# Fitting a nanobody to bacterial glutaredoxin

This site on bacterial glutaredoxin poses a mixed chemical problem: exposed aromatic rings and loop backbone lie beside polar and charged helix residues. A binder that covers such a surface must compensate for the water it displaces.

Target sequence: MQDEVRSRIDELIKNNRVMVFMKGNKVFPSCGFSAQVVQILKHHGAEFETFNVLSDPDVRAGIKEYSDWPTIPQVYVDGEFVGGCDIVTDMHNSGELQKVLVVES

Starting nanobody, the first lead: QLQLVESGGGLVQAGGSLRLSCTASGSFFLMGWFRQGPGKEREFVAVIDLSGGAMYYVDSVKGRFTISRDNAKNTLYLQMNSLKSEDTAVYYCAATLPNSDDDVYWGKGTRVTVSS

Folding the sequences together gives this model.
Amino acid sequence: MQDEVRSRIDELIKNNRVMVFMKGNKVFPSCGFSAQVVQILKHHGAEFETFNVLSDPDVRAGIKEYSDWPTIPQVYVDGEFVGGCDIVTDMHNSGELQKVLVVES
Amino acid sequence: QLQLVESGGGLVQAGGSLRLSCTASGSFFLMGWFRQGPGKEREFVAVIDLSGGAMYYVDSVKGRFTISRDNAKNTLYLQMNSLKSEDTAVYYCAATLPNSDDDVYWGKGTRVTVSS
Repeated sequence: MQDEVRSRIDELIKNNRVMVFMKGNKVFPSCGFSAQVVQILKHHGAEFETFNVLSDPDVRAGIKEYSDWPTIPQVYVDGEFVGGCDIVTDMHNSGELQKVLVVES
Repeated sequence: QLQLVESGGGLVQAGGSLRLSCTASGSFFLMGWFRQGPGKEREFVAVIDLSGGAMYYVDSVKGRFTISRDNAKNTLYLQMNSLKSEDTAVYYCAATLPNSDDDVYWGKGTRVTVSS
């Protein structure tokens, strides 16, 4: 991964408390996995930002290296990789995701 | 093969109403409507999730259009009221599969013409 790509990914993750790398946009995601993550985050009332990896092949490849996770979508909270669709879904169903999304003072 | 088939389009006077339907051959997760007017890009109209609880509309149709779905029939609806000439377009059904990396599935479209 080029240094410029890594810096872009770092900036997105650090500047947005909840950051989602996904296929498509927040209004109508481009695949079922991405749509499921967006629906879960909206259900929790989370403020979140999204990046459409279909618009940037370098970021699409780079984010997989960055997290050492082979699939899209990918969710980051407070600079930490939380997981993809399956992990986020499991955390949602168990109640653990709410704990991750809550802002501690 | 999974398919989406739109129906209910037609010619209607301004101020009138139409109800569009989209019958899916299987269960989809996220479903929505897009439209493409003459000489324009395809644009988002409305989306509804599987539960029917999260619904979003483009600003130009808020208060006039209502999206709904009947999951038992695998059918998506768009109730269009107070139609304007600007609503003239081909309306497309769009959907995503649950637990899938497949691209969005699209119907062939149904034409709506609003005359003055």

Every structure and binding outcome here comes from computer prediction, not measurement. Residues are numbered sequentially along each chain, without an antibody numbering scheme.

## Phenylalanine 29 to glutamine, serine 51 to isoleucine

Binder Phe29 rests against target Ala35, Gln36 and Gln39, while binder Ser51 has no steady partner. How do glutamine and isoleucine compare?

The mutant scores below the start, which remains the lead. It has no reliable modelled placement, possibly because glutamine covers the helix less well than a ring.

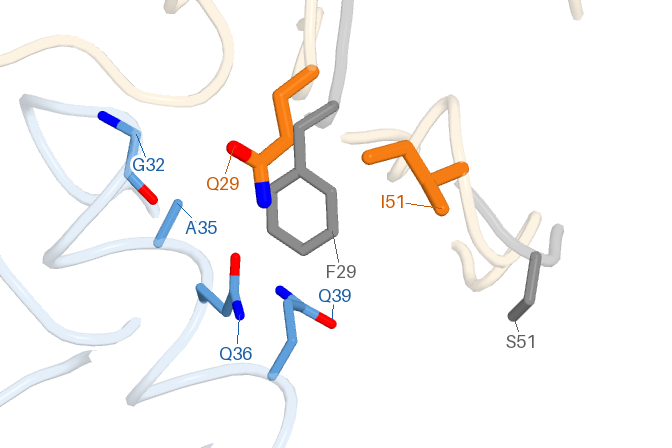
Phenylalanine 29 to glutamine and serine 51 to isoleucine, with old side chains gray, new ones orange, and target Gly32, Ala35, Gln36 and Gln39 blue. In every panel, a dashed line is a polar contact in that particular model; some don't hold up in repeat predictions, and the text doesn't count them.

## Phenylalanine 29 to valine, serine 51 to arginine

What if valine replaces that helix-facing ring and arginine replaces the serine?

Predicted binding is weaker than the current lead's. The new contacts are uncertain, but hydrophobicity alone may not substitute for the ring's shape.

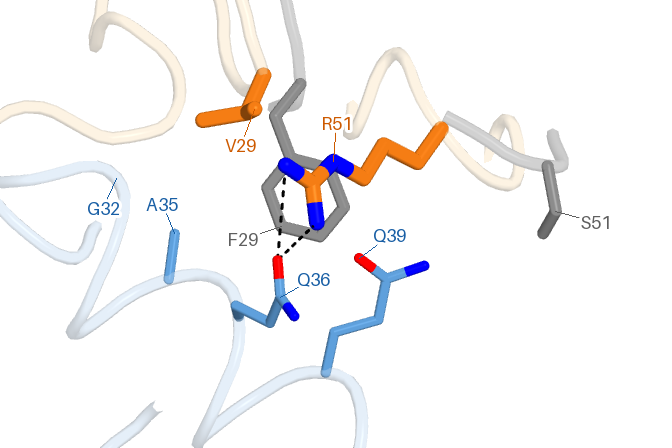
Phenylalanine 29 to valine and serine 51 to arginine, with target Ala35, Gln36 and Gln39.

## Aspartate 49 to phenylalanine, aspartate 103 to tryptophan

Binder Asp49 hydrogen-bonds to target Gln39, and binder Asp103 grazes target Ser30. What happens when both become aromatic?

The calculation strongly disfavors this mutant. No dependable complex emerges, perhaps because of added bulk or lost charge.

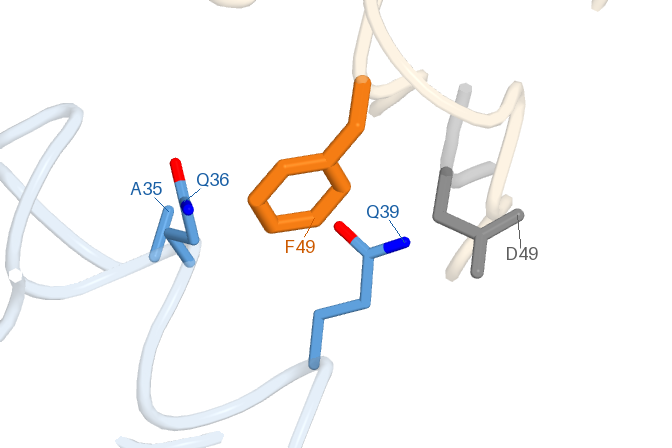
Aspartate 49 to phenylalanine, with target Ala35, Gln36 and Gln39.

## Leucine 97 to proline, asparagine 99 to glycine

Binder Leu97 brushes target Gly32, and binder Asn99 brushes target Phe33 and Gln36. How do proline and glycine fare?

The mutant scores far below the current lead and cannot be placed confidently. Both edits alter backbone flexibility, which could distort the binding loop.

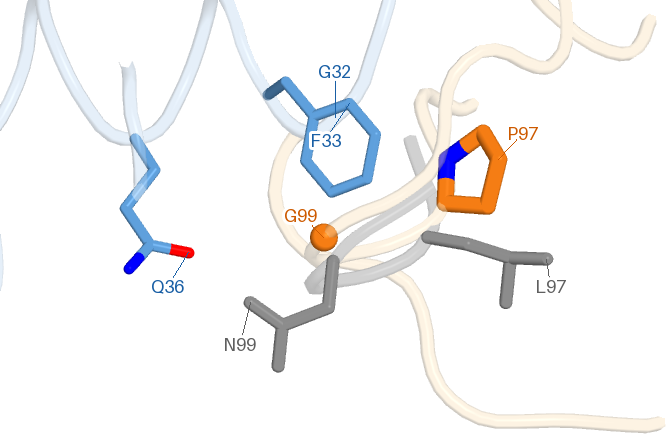
Leucine 97 to proline and asparagine 99 to glycine, with target Gly32, Phe33 and Gln36.

## Leucine 30 to asparagine, asparagine 99 to proline

Binder Leu30 lies against target Phe28 and Ala35. What follows from making it polar while proline replaces the binder's lightly engaged Asn99?

Predicted binding is much weaker, with the interface unresolved. Lost hydrophobic cover or a constrained loop could be responsible.

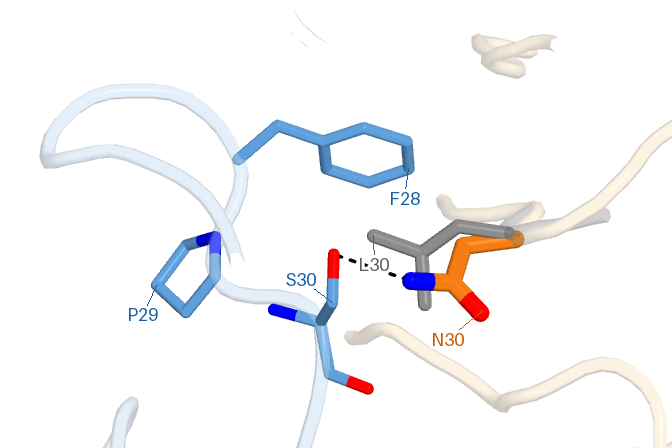
Leucine 30 to asparagine, old binder overlaid on the new pose, with target Phe28, Pro29 and Ser30.

## Phenylalanine 28 to threonine, methionine 31 to isoleucine

The binder's own Phe28 makes no lasting contact, and its Met31 just reaches target Phe28. What do threonine and isoleucine change?

This mutant scores above the start and becomes the current lead, carrying both edits forward. Binder Thr28 and Ile31 touch the target as little as their predecessors, so contacts do not explain the gain.

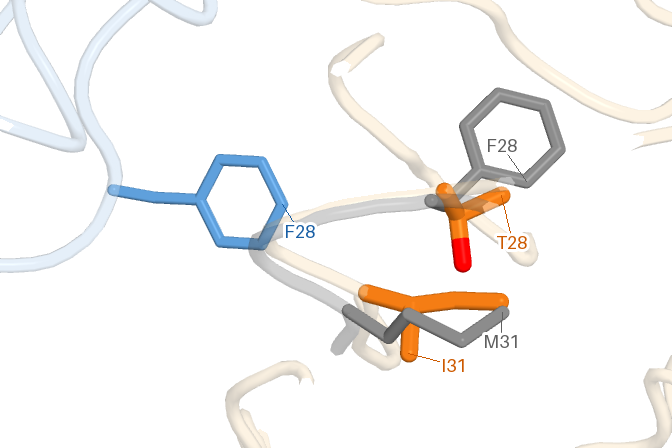
Phenylalanine 28 to threonine and methionine 31 to isoleucine, with target Phe28.

## Phenylalanine 29 to tyrosine, serine 100 to leucine

Binder Phe29 covers the helix, while binder Ser100 forms backbone-to-backbone hydrogen bonds with target Gly32 and Phe33. What does enlarging both do?

The mutant is expected to be a much weaker binder. Its position is uncertain; the added hydroxyl or the leucine may crowd a close fit.

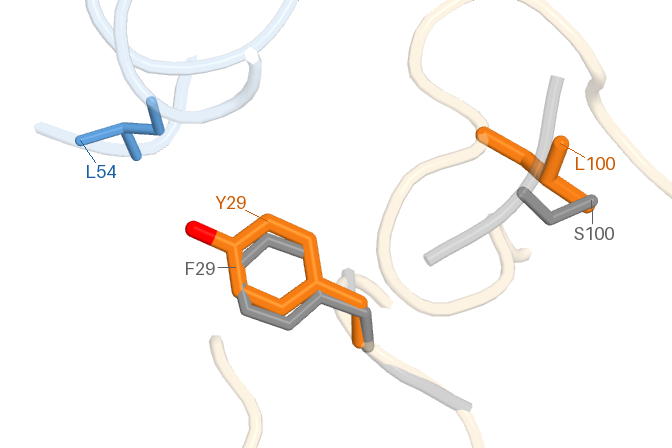
Phenylalanine 29 to tyrosine and serine 100 to leucine, overlaid, with target Leu54.

## Isoleucine 31 to valine, aspartate 103 to lysine

Binder Ile31 and Asp103 skim target Phe28 and Ser30, respectively. What comes of shortening one and reversing the other's charge?

The mutant scores far below the current lead, without a trustworthy placement. Such light contacts explain little, though charge reversal might unsettle the loop.

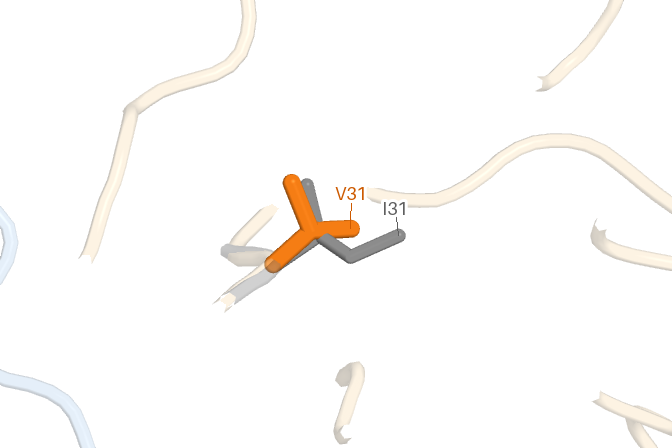
Isoleucine 31 to valine, overlaid, with no target residue close enough to draw.

## Leucine 30 to tyrosine, threonine 96 to alanine

Binder Leu30 meets target Phe28, and binder Thr96 meets target Cys31. What if the first grows and the second shrinks?

Predicted binding is far weaker, and the new contacts are unclear. Tyrosine may fit poorly, or alanine may leave a gap.

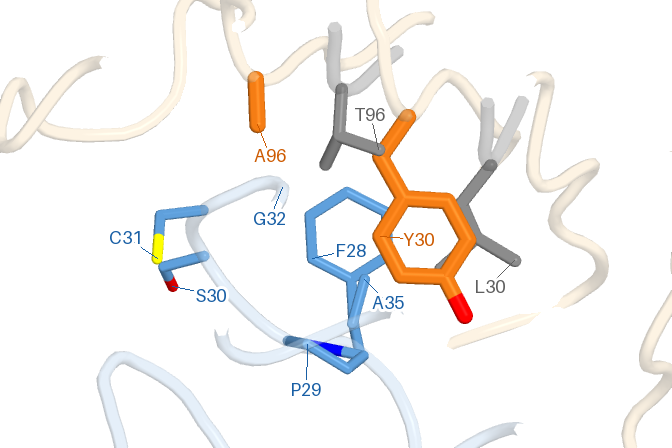
Leucine 30 to tyrosine and threonine 96 to alanine, with target Phe28, Cys31 and Ala35.

## Valine 47 to threonine, valine 104 to leucine

Both binder valines touch target Phe28, and Val104 also sits against target Ser30, hydrogen-bonding backbone to backbone. How do threonine and leucine compare?

The calculation favors this mutant, and both edits enter the current lead. The new residues keep those contacts, and binder Phe44 now reaches target Phe28, although binder Asp49 loses its hydrogen bond to target Gln39. Snugger packing around the target ring may outweigh that loss.

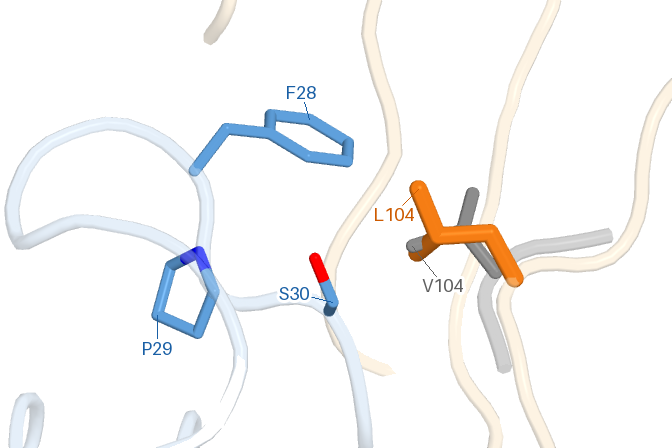
Valine 104 to leucine, with target Phe28, Pro29 and Ser30.

## Leucine 30 to lysine, alanine 94 to tryptophan

Binder Leu30 now contacts target Phe28 and Pro29, and binder Ala94 borders the same ring. What do lysine and tryptophan do here?

The mutant scores far below the current lead and lacks a convincing bound arrangement. Buried charge or an overfilled pocket is a plausible cause.

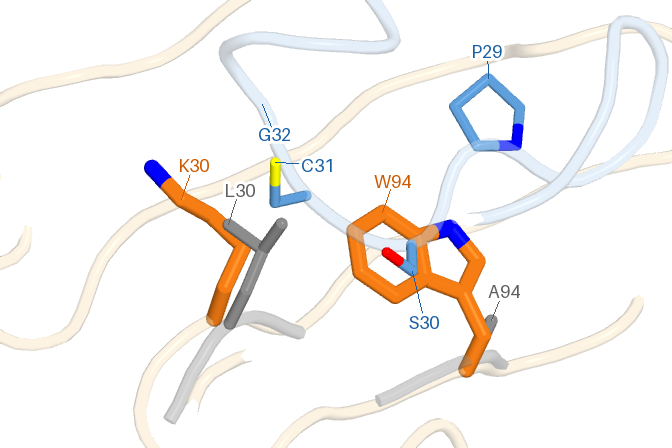
Leucine 30 to lysine and alanine 94 to tryptophan, overlaid, with target Pro29 through Gly32.

## Phenylalanine 29 to leucine, leucine 104 to glutamate

Binder Phe29 spans target Gly32, Ala35, Gln36 and Gln39, while binder Leu104 adjoins target Phe28 and Ser30. How do leucine and glutamate fare?

A much weaker binder is expected, with no reliable interface. Glutamate may be costly to bury, and leucine may cover less helix.

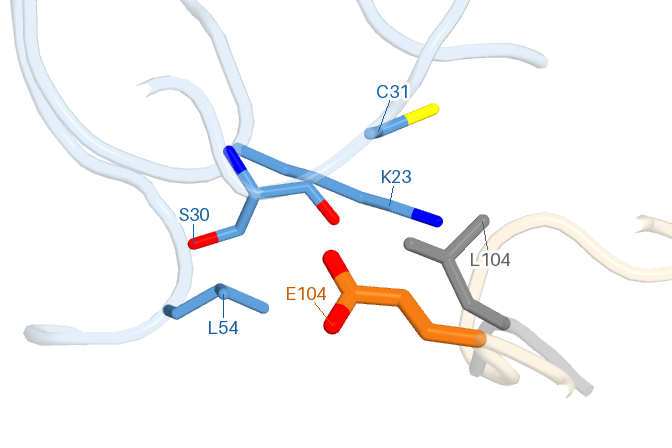
Leucine 104 to glutamate, overlaid, with target Lys23, Ser30, Cys31 and Leu54.

## Isoleucine 31 to valine, aspartate 103 to arginine

What if valine and arginine occupy these binder positions, which lightly touch target Phe28 and Ser30?

The calculation strongly disfavors the mutant and leaves its placement unsettled. Positive charge may again be unwelcome, but the lysine mutant shares the valine, which could equally be responsible.

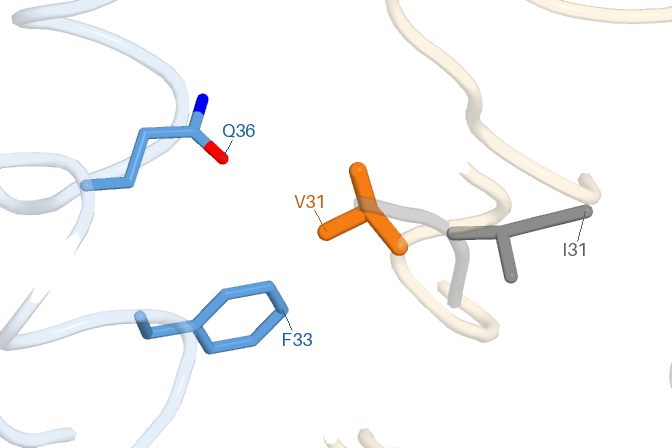
Isoleucine 31 to valine, overlaid, with target Phe33 and Gln36.

## Threonine 96 to phenylalanine, serine 100 to methionine

Binder Thr96 and Ser100 follow the target stretch from Cys31 to Phe33. What effect do larger side chains have?

Predicted binding is much weaker. Contacts cannot be assigned confidently, but bulk could hold the backbones apart.

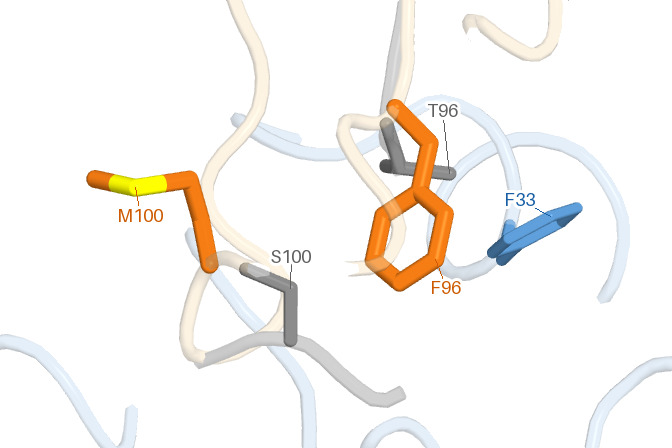
Threonine 96 to phenylalanine and serine 100 to methionine, overlaid, with target Phe33.

## Serine 51 to glutamate, asparagine 99 to glutamine

Binder Ser51 now grazes target Gln39, as binder Asn99 does target Phe33 and Gln36. What happens with longer polar residues?

The mutant is expected to be a stronger binder, so both edits are kept. Binder Glu51 lies against target Lys42 and His43, hydrogen-bonding to the histidine, and binder Leu50 gains contact with target Ala35. Binder Gln99 stays peripheral. An acid beside basic residues plausibly helps, though neither edit is tested alone.

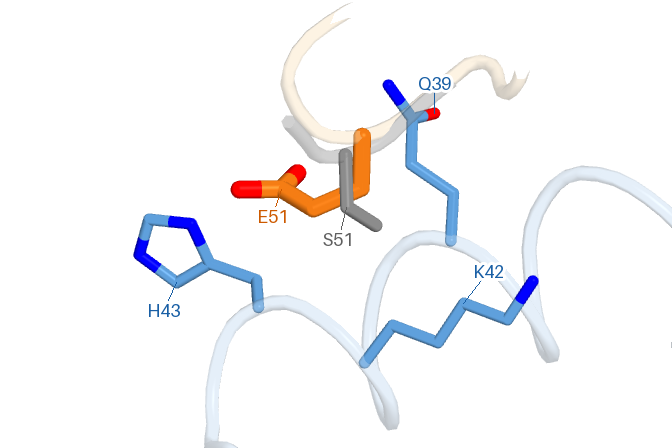
Serine 51 to glutamate, with target Gln39, Lys42 and His43.

## Serine 100 to valine, aspartate 101 to valine

Binder Ser100 bonds to the target backbone, while binder Asp101 forms a salt bridge with target Lys23 and touches target Phe33. How do two valines compare?

The mutant scores far below the current lead, with no dependable pose. Valine cannot form the salt bridge, and its branching may disturb the backbone pairing.

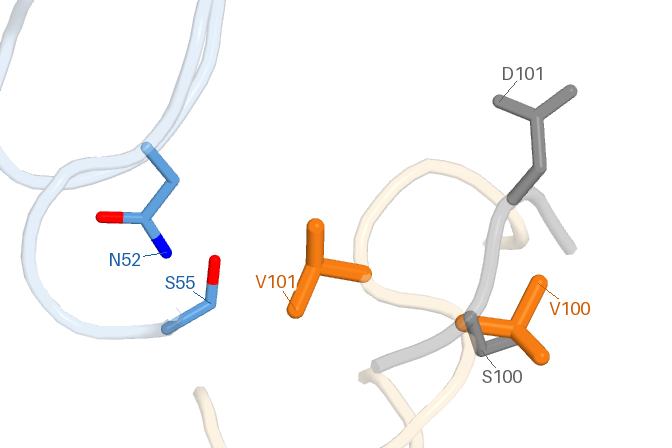
Serine 100 to valine and aspartate 101 to valine, overlaid, with target Asn52 and Ser55.

## Glutamate 51 to tyrosine, aspartate 102 to glutamine

Binder Glu51 engages target Lys42 and His43, and binder Asp102 skims target Ser30 and Cys31. What does replacing both acids do?

Predicted binding is weaker, so the current lead stands. Binder Tyr51 rests on target Gln39, Ile40 and His43 without the hydrogen bond, and binder Gln102 remains marginal. Binder Asp49 regains its bond to target Gln39, but binder Leu50 and Ala94 lose their packing. These losses, or the reduced negative charge, may explain the drop.

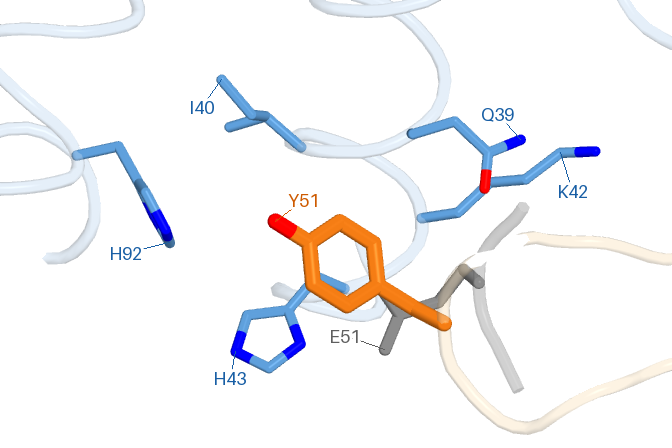
Glutamate 51 to tyrosine, with target Gln39, Ile40, Lys42 and His43.

## What this target wants from a binder

The best design scores far above the start and has a confidently predicted interface. Its edited residues are Thr28, Ile31, Thr47, Glu51, Gln99 and Leu104.

Final sequence: QLQLVESGGGLVQAGGSLRLSCTASGSTFLIGWFRQGPGKEREFVATIDLEGGAMYYVDSVKGRFTISRDNAKNTLYLQMNSLKSEDTAVYYCAATLPQSDDDLYWGKGTRVTVSS

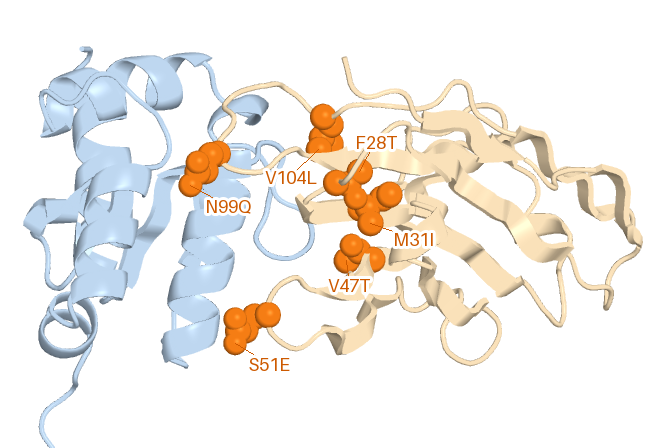
The final complex, with the target pale blue, the binder pale orange and side chains that differ from the start as orange spheres.

The predictions favor an uncharged, largely hydrophobic pocket for target Phe28, built from binder Leu30, Phe34, Phe44, Thr47, Leu104 and a small Ala94. They also favor binder Phe29 against the helix, compact Thr96 and Ser100, and backbone hydrogen bonds from binder positions 100 and 104. Acids suit the rim, where binder Asp101 pairs with target Lys23, and binder Asp49 and Glu51 meet the target's Lys42 and His43 patch.

The calculation disfavors mutants that put charge or large rings into the pocket, replace binder Phe29, enlarge positions 96 or 100, add proline to that loop, or remove its acids. Because the edits come in pairs, each single-position preference remains an inference.